# Recognition of a DUF1203 Protein by a Helical Minibinder

The target was a DUF1203 domain-containing protein from Actinomycetes, or possibly one domain of it. Its binding site comprised a helical stretch near the C-terminus, a neighbouring strand and loops, and both ends of the chain.

Target sequence: MDVRAVPAEVLAGLRRADDAGRARAAETTEAGGHPLRCCLTRARPGDRIVLLSYAPLLRWAAETGCDPGPYLETGPVFVHAEPCAGHPGGWPAGFHGGHRVLRAYSADGRILGGRIGEPEELPLIAAELLADPANAVLHVRAVEYGCFLHEVRRA

Starting sequence of the 73-residue, three-helix binder: GEDEKAIKEFKEFLKKEFGPIGDKVYKALKLRIYKKIKEKRGDKENVDYSKISYEEFKEFLEKYIKIFEFLKK

Structure prediction before any mutation:
């Protein structure tokens, strides 16, 4: 399985103007704990972070040439304010602190369904979903707030 | 038993692939397999893992092994 953070080149653009067309101000987090989509780690106290509007299907559309249409959605993601080391690959250890939804999308960017699981179930649910070739990409999302966390793809 | 080696190797694979949560992933997989076996039998009650043979468990475990092998880069 291919677990993907938001790519560095995408983040460079988003830091200038996010997917809502806004330049967002960075802040220093005192408490830390924010799930950072640039590297799939949790912010530490003192980290410089920024909350951006992000539309993950815009990147899927750019890669594939598809038109997601009304399934295109934009939502808040925390990232490091400045470039970081990114995510080296693999399932992000300690990143998921609670239950998540895995939302399955077709190659055309249409929602095919979703399943909720506890952190230890997520790799199993992802494997089951990706075994079906109709599911081209998975989005891992928070449940209560619905925020995008990361993609999972076939390798 | 003879098949304990295969389970041990798959558990080590999960630890390698999923890091610190690998043991928890295996425990979750076991419960999912037991649920699937109960559904196949049509029996909804009396969750007694000792009544599930290794052959029944292996049938489902091999499906997951194949999925993970397919998904492995």
């Amino acid at each position: 399985m291919d677990v993907r953070a938001v790519p560095a080149e995408v983040l460079a653009g988003l830091r200038r103007a996010d997917d809502a067309g806004r330049a967002r101000a960075a802040e220093t987090t005192e408490a830390g704990g924010h799930p950072l989509r640039c590297c799939l780690t949790r912010a530490r106290p003192g980290d410089r972070i920024v909350l951006l509007s992000y539309a993950p299907l815009l990147r899927w559309a750019a890669e594939t040439g598809c038109d997601p249409g009304p399934y295109l959605e934009t939502g808040p993601v925390f990232v490091h304010a400045e470039p970081c080391a990114g995510h080296p690959g693999g399932w992000p250890a300690g990143f998921h602190g609670g239950h998540r939804v895995l939302r399955a999308y077709s190659a055309d960017g249409r929602i095919l369904g979703g399943r909720i699981g506890e952190p230890e179930e997520l790799p199993l649910i992802a494997a089951e979903l990706l075994a079906d070739p109709a599911n081209a990409v998975l989005h891992v999302r928070a449940v209560e707030y619905g925020c995008f966390l990361h993609e999972v793809r076939r390798a | 038993g003879e098949d304990e080696k295969a389970i041990k190797e798959f558990k080590e694979f999960l630890k390698k692939e999923f890091g610190p949560i690998g043991d928890k992933v295996y425990k979750a997989l076991k419960l999912r397999i037991y649920k699937k076996i109960k559904e196949k039998r049509g029996d909804k009650e009396n969750v007694d893992y000792s009544k599930i043979s290794y052959e029944e468990f292996k049938e489902f475990l091999e499906k997951y092994i194949k999925i993970f092998e397919f998904l492995k880069k």

All structures here were modelled, and every effect on binding is a prediction rather than a measurement. Each round edited the parent, the best design up to that point.

## The face of the target helix

Round 1 combined Ile67→Glu and Phe68→Arg in the binder's third helix. Ile67 had rested on target Ala127 and Ala131, and Phe68 on target Leu124 and Ala127. The pair was predicted to impair binding severely and was discarded. No reliable bound arrangement emerged, probably because burying charges against alanine and leucine costs them their water and offers nothing in return. The two effects could not be separated.

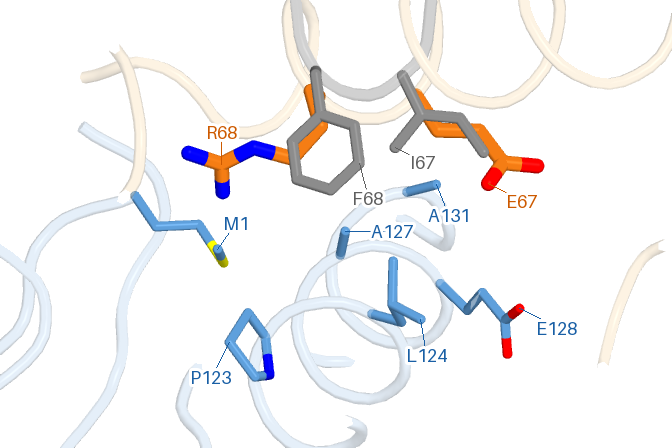
Ile67→Glu and Phe68→Arg overlaid on the parent's pose near target Leu124, Ala127 and Ala131, with old side chains gray, new ones orange and target residues blue. Throughout, dashed lines are the polar contacts of just the one model drawn; only those that persist from model to model count as bonds in the text.

Round 2 made the binder edits Ala28→Gly and Tyr64→Val. Ala28 had touched target Glu120, while Tyr64 had lain against target Glu128 and hydrogen-bonded to it. The modelled interface deteriorated sharply, and the parent stayed. The variant could not be placed with confidence. Valine cannot replace tyrosine's hydroxyl, and glycine tends to loosen helices, so either edit might have been responsible.

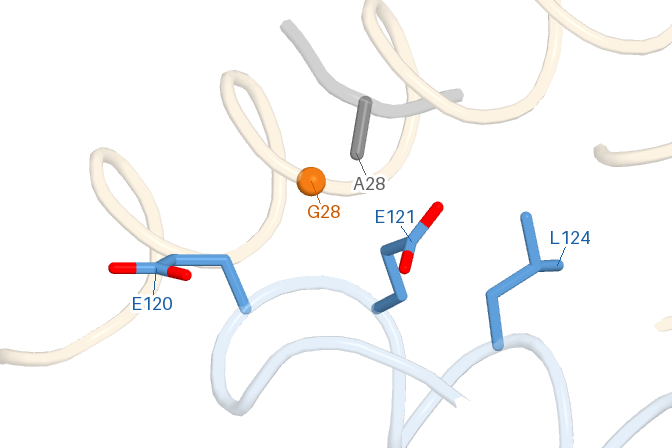
Ala28→Gly beside target Glu120, Glu121 and Leu124.

## The chain termini and the Trp91 patch

In round 3, Leu71→Phe altered a binder residue that had nestled among target Met1, Ala127, Leu130 and Arg154, with a backbone hydrogen bond to Met1. Binding was predicted to suffer, and the edit was dropped. The model gave no dependable pose, which suggested that a rigid ring suited this recess less well than a branched aliphatic chain.

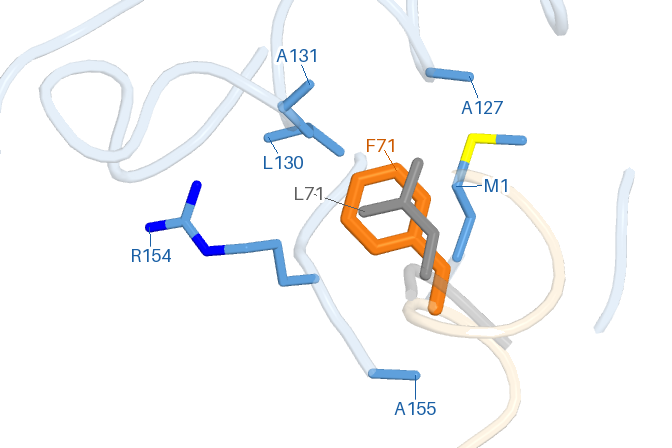
Leu71→Phe among target Met1, Ala127, Leu130 and Arg154.

Round 4 paired Phe18→Met in the binder's first helix with Lys72→Asn near its C-terminus. Phe18 had contacted target Met1, Trp91 and Pro123, whereas Lys72 had only grazed Met1. The modelled interface improved, and both edits entered the parent.

Met18 kept the contacts with Trp91 and Pro123, and Asn72 hydrogen-bonded to the backbone of Met1. Elsewhere, binder Phe68 reached Met1, binder Leu71 gained a backbone hydrogen bond to target Ala155, and binder Pro20 left target Ala93. A closer fit around the target's termini may have explained the gain, though this round could not credit either edit alone.

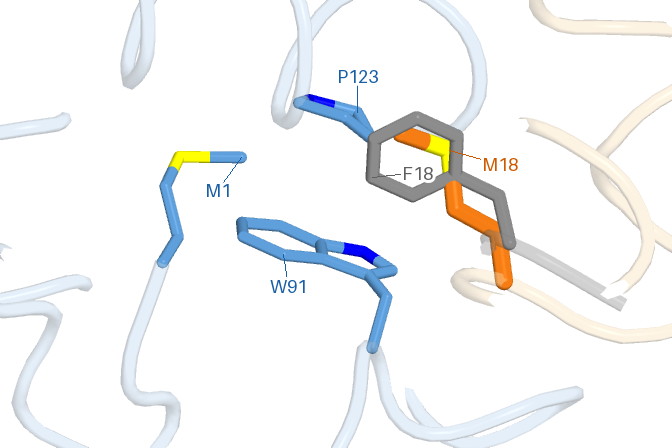
Phe18→Met beside target Met1, Trp91 and Pro123.

Round 5 tested Ile21→Phe in the binder's second helix, where isoleucine had touched only target Pro119. The edit was predicted to improve binding and was carried forward. The ring spread across target Trp91, Ala93, Pro119 and Glu120, apparently covering a largely nonpolar patch beyond isoleucine's reach.

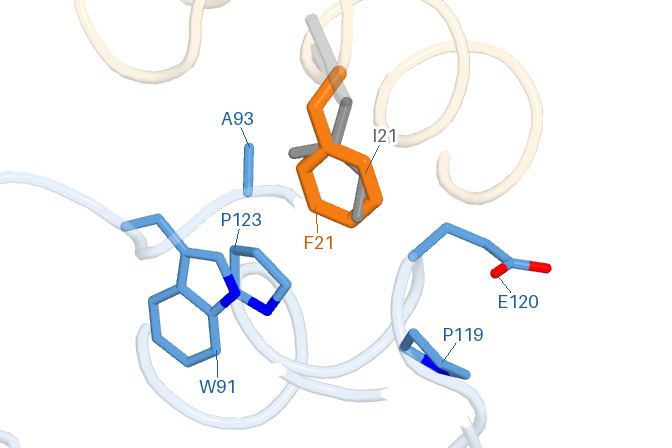
Ile21→Phe beside target Trp91, Ala93, Pro119 and Glu120.

Round 6 brought together the binder edits Phe70→Tyr and Leu71→Ile. Phe70 had leaned on target Arg154, and Leu71 had occupied its recess with backbone hydrogen bonds to target Met1 and Ala155. Together they improved the modelled interface, giving a new parent.

Tyr70 added a contact with target Ala131. Ile71 kept leucine's packing partners and the bond to Ala155, although the bond to Met1 disappeared. Broader coverage by tyrosine or a better fit by isoleucine could each have helped.

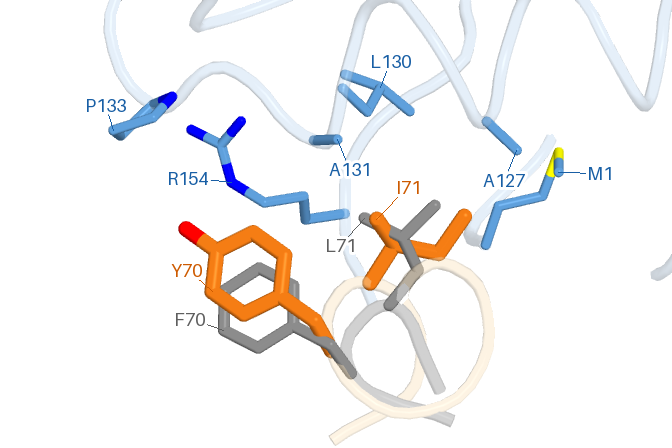
Phe70→Tyr and Leu71→Ile near target Met1, Leu130, Ala131 and Arg154.

The binder edits of round 7 were Phe21→Tyr and Ile71→Trp. In the parent, Phe21 had covered target Trp91, Ala93 and Glu120, and Ile71 had sat between target Met1, Ala127, Leu130 and Arg154. Predicted binding was greatly impaired, so neither was kept.

Tyr21 retained its packing and added hydrogen bonds to the backbone of target Pro119 and Glu120. Trp71 kept its neighbours but lost the backbone bond to target Ala155, and binder Tyr70 came away from target Ala131 and Arg154. Crowding by tryptophan seemed the likelier cause, consistent with round 3, but Tyr21 was never tested alone.

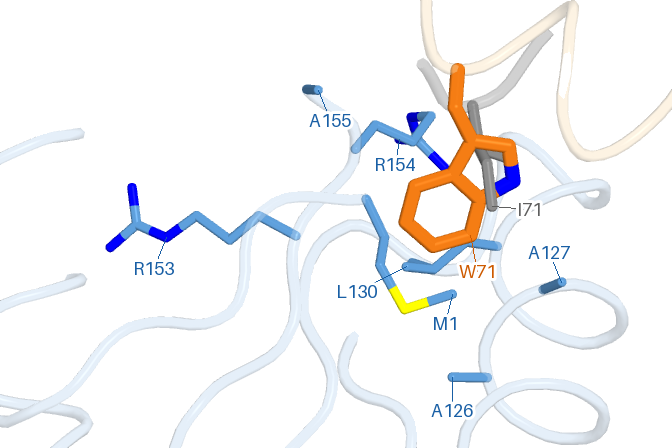
Ile71→Trp among target Met1, Ala127, Leu130, Arg154 and Ala155.

## Around Leu124 and the flanking patches

Round 8 introduced Val25→Leu and Tyr64→His into the binder. Val25 had fitted against target Glu120, Pro123 and Leu124, and Tyr64 had hydrogen-bonded to target Glu128. A steep deterioration of the modelled interface left the parent in place. No trustworthy pose was found. Leucine may have been too long for this close contact, or histidine too short to stand in for tyrosine.

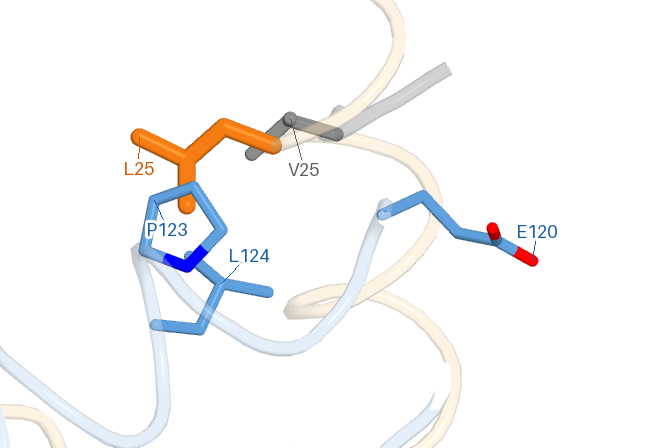
Val25→Leu overlaid on the parent's pose beside target Glu120, Pro123 and Leu124.

Round 9 tried Leu29→Tyr at a binder position whose only partner had been target Leu124. It was predicted to impair binding greatly and was set aside. Tyr29 still touched Leu124, but binder Met18 lost target Trp91, and binder Arg32 lost its salt bridge to target Glu121. These remote losses suggested that the larger ring had shifted the binder's seating.

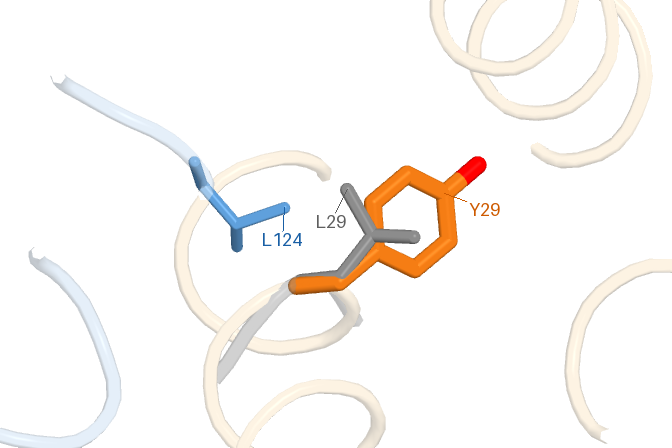
Leu29→Tyr beside target Leu124.

In round 10, Phe21→Ser replaced the binder ring that had lain on target Trp91, Ala93 and Glu120. The modelled interface deteriorated, and phenylalanine stayed. Serine merely brushed Ala93. Together with round 5, this implied that the patch rewarded a broad hydrophobic side chain.

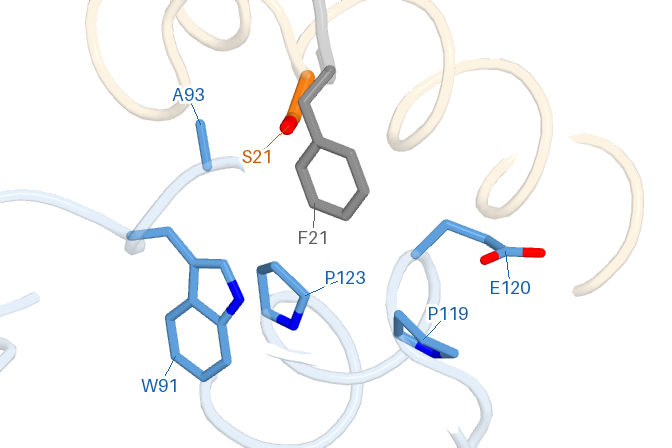
Phe21→Ser beside target Trp91, Ala93 and Glu120.

Round 11 joined the binder edits Leu29→Val and Tyr70→Asp. Leu29 had met target Leu124, and Tyr70 target Ala131 and Arg154. The combination was predicted to impair binding and was not retained.

Val29 still reached Leu124, but Asp70 made no lasting contact, despite the nearby arginine. Binder Tyr64 gained a contact with Leu124, while binder Val25, Ala28 and Arg32 lost their links to target Leu124, Glu120 and Glu121, respectively. Both smaller side chains may have contributed to this looser fit.

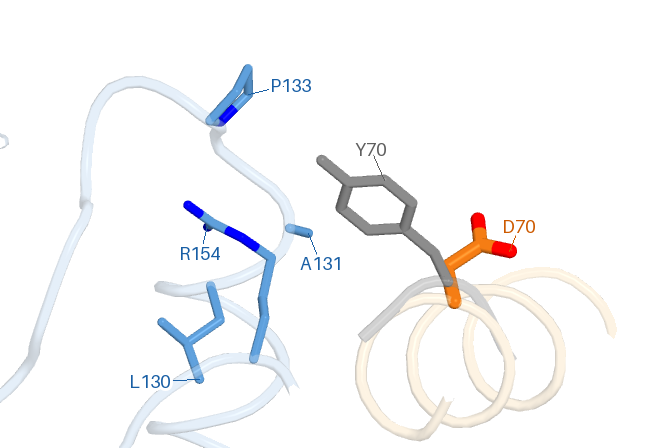
Tyr70→Asp near target Ala131 and Arg154.

## The glutamate pair and the binder's tail

Round 12 examined Arg32→Tyr. The binder's arginine had formed salt bridges with target Glu121 and Glu128 and rested on target Leu124, while lying close to the like charge of target Arg115. The modelled interface deteriorated markedly, and arginine remained. Tyr32 hydrogen-bonded to Arg115 and Glu128 and packed against Leu124 and Glu128. These neutral contacts apparently could not replace the salt bridges, even with the nearby repulsion removed.

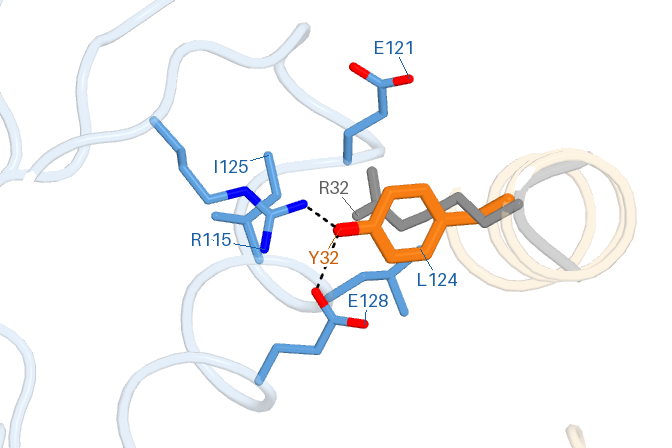
Arg32→Tyr among target Arg115, Glu121, Leu124 and Glu128.

Round 13 combined Arg32→Asp and Asn72→Asp in the binder. Arg32 had bridged the two target glutamates, and Asn72 had hydrogen-bonded to the backbone of target Met1. Binding was predicted to be far weaker, and both edits were abandoned. The variant had no convincing bound position. Asp32 would probably have repelled the glutamates, and Asp72 lacked asparagine's side-chain hydrogen-bond donor, but their shares were unknown.

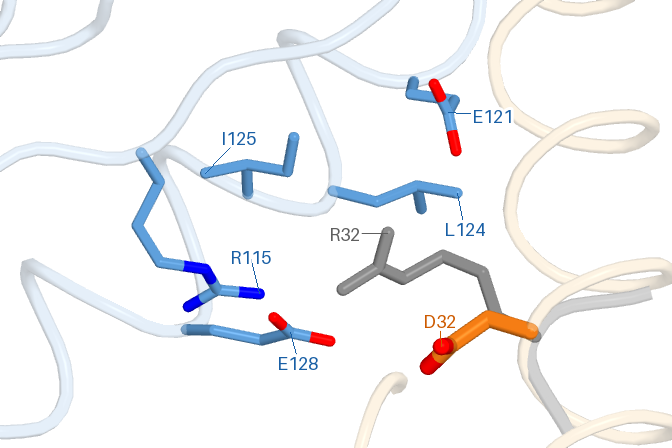
Arg32→Asp overlaid on the parent's pose near target Arg115, Glu121 and Glu128.

In round 14, the binder received Phe68→Tyr and Tyr70→Asp. Phe68 had contacted target Met1, Leu124 and Ala127, and Tyr70 target Ala131 and Arg154. The modelled interface worsened, so the parent was unchanged.

Tyr68 kept Met1 and Ala127 but lost Leu124, and Asp70 again found no stable partner. Binder Asn72 gained a contact with target Ala155. The loss of packing at both edited positions was a plausible cause, although neither edit was isolated.

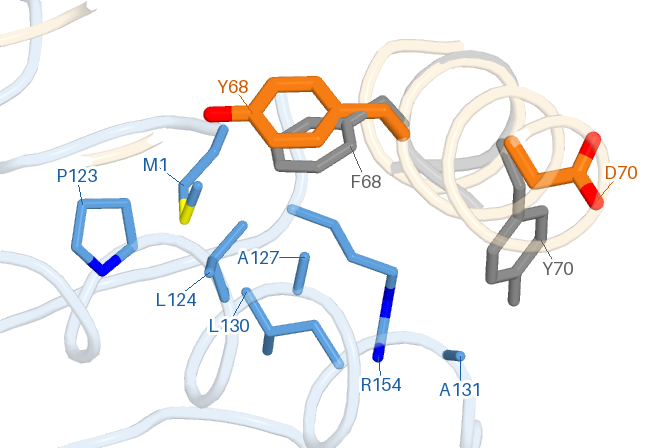
Phe68→Tyr and Tyr70→Asp near target Met1, Leu124, Ala127, Ala131 and Arg154.

Round 15 applied Asn72→Lys, restoring the binder's original residue where asparagine had hydrogen-bonded to the backbone of target Met1. The reversal was predicted to impair binding and was not adopted. Lysine only skimmed target Met1 and Ala155. The short amide seemed better placed to bond there, which suggested that Asn72 had contributed to the gain in round 4.

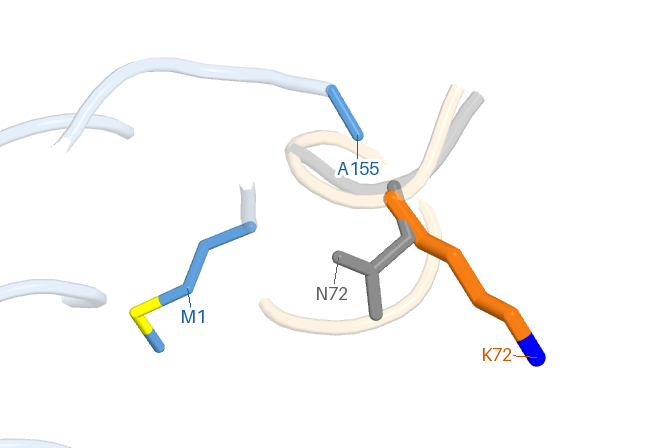
Asn72→Lys beside target Met1 and Ala155.

Round 16 tested Arg32→His, again replacing the binder residue that had paired with target Glu121 and Glu128 and lain on target Leu124. The modelled interface deteriorated, and the parent stood. His32 made only a hydrogen bond to Glu128. Shorter and mostly uncharged, histidine probably could not span both glutamates.

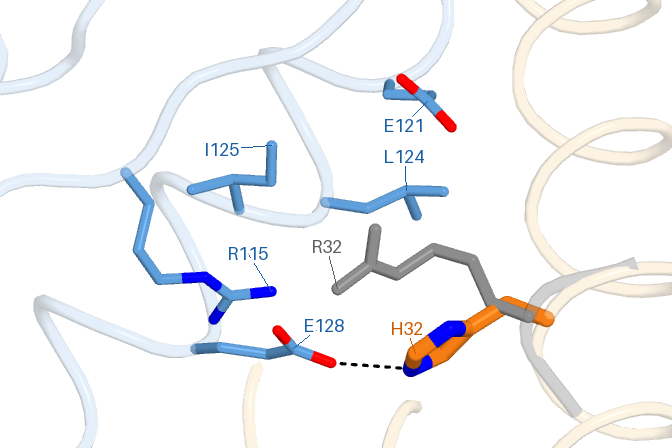
Arg32→His among target Arg115, Glu121, Leu124 and Glu128.

## What the target wanted from a binder

The best design came from round 6 and carried Phe18→Met, Ile21→Phe, Phe70→Tyr, Leu71→Ile and Lys72→Asn. Its interface was modelled with confidence, and it was predicted to bind far better than the starting design.

Final sequence: GEDEKAIKEFKEFLKKEMGPFGDKVYKALKLRIYKKIKEKRGDKENVDYSKISYEEFKEFLEKYIKIFEYINK

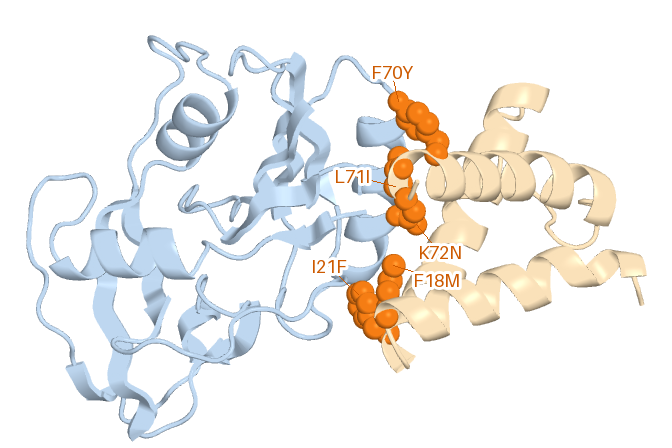
The final complex, with the target pale blue, the binder pale orange and the side chains that differ from the start shown as orange spheres.

The predictions favored a hydrophobic core, with binder Val25, Leu29, Ile67 and Phe68 covering target Pro123, Leu124, Ala127 and Ala131. Beside it, they favored a long, positive side chain at binder position 32, where arginine paired with target Glu121 and Glu128, supported by binder Tyr64 on Glu128. The target's Trp91 patch suited a broad nonpolar ring at binder position 21, next to Met18. At the target's termini, the preferred binder residues were an aromatic at 70, a branched aliphatic at 71 and a short, hydrogen-bonding amide at 72.

Single edits argued against a bulky ring at binder position 29 or 71, a small polar residue at 21, lysine at 72, and replacing Arg32 with tyrosine or histidine. Paired edits, with less certainty, argued against charges at 67 and 68, aspartate at 32, 70 or 72, and the loss of Tyr64.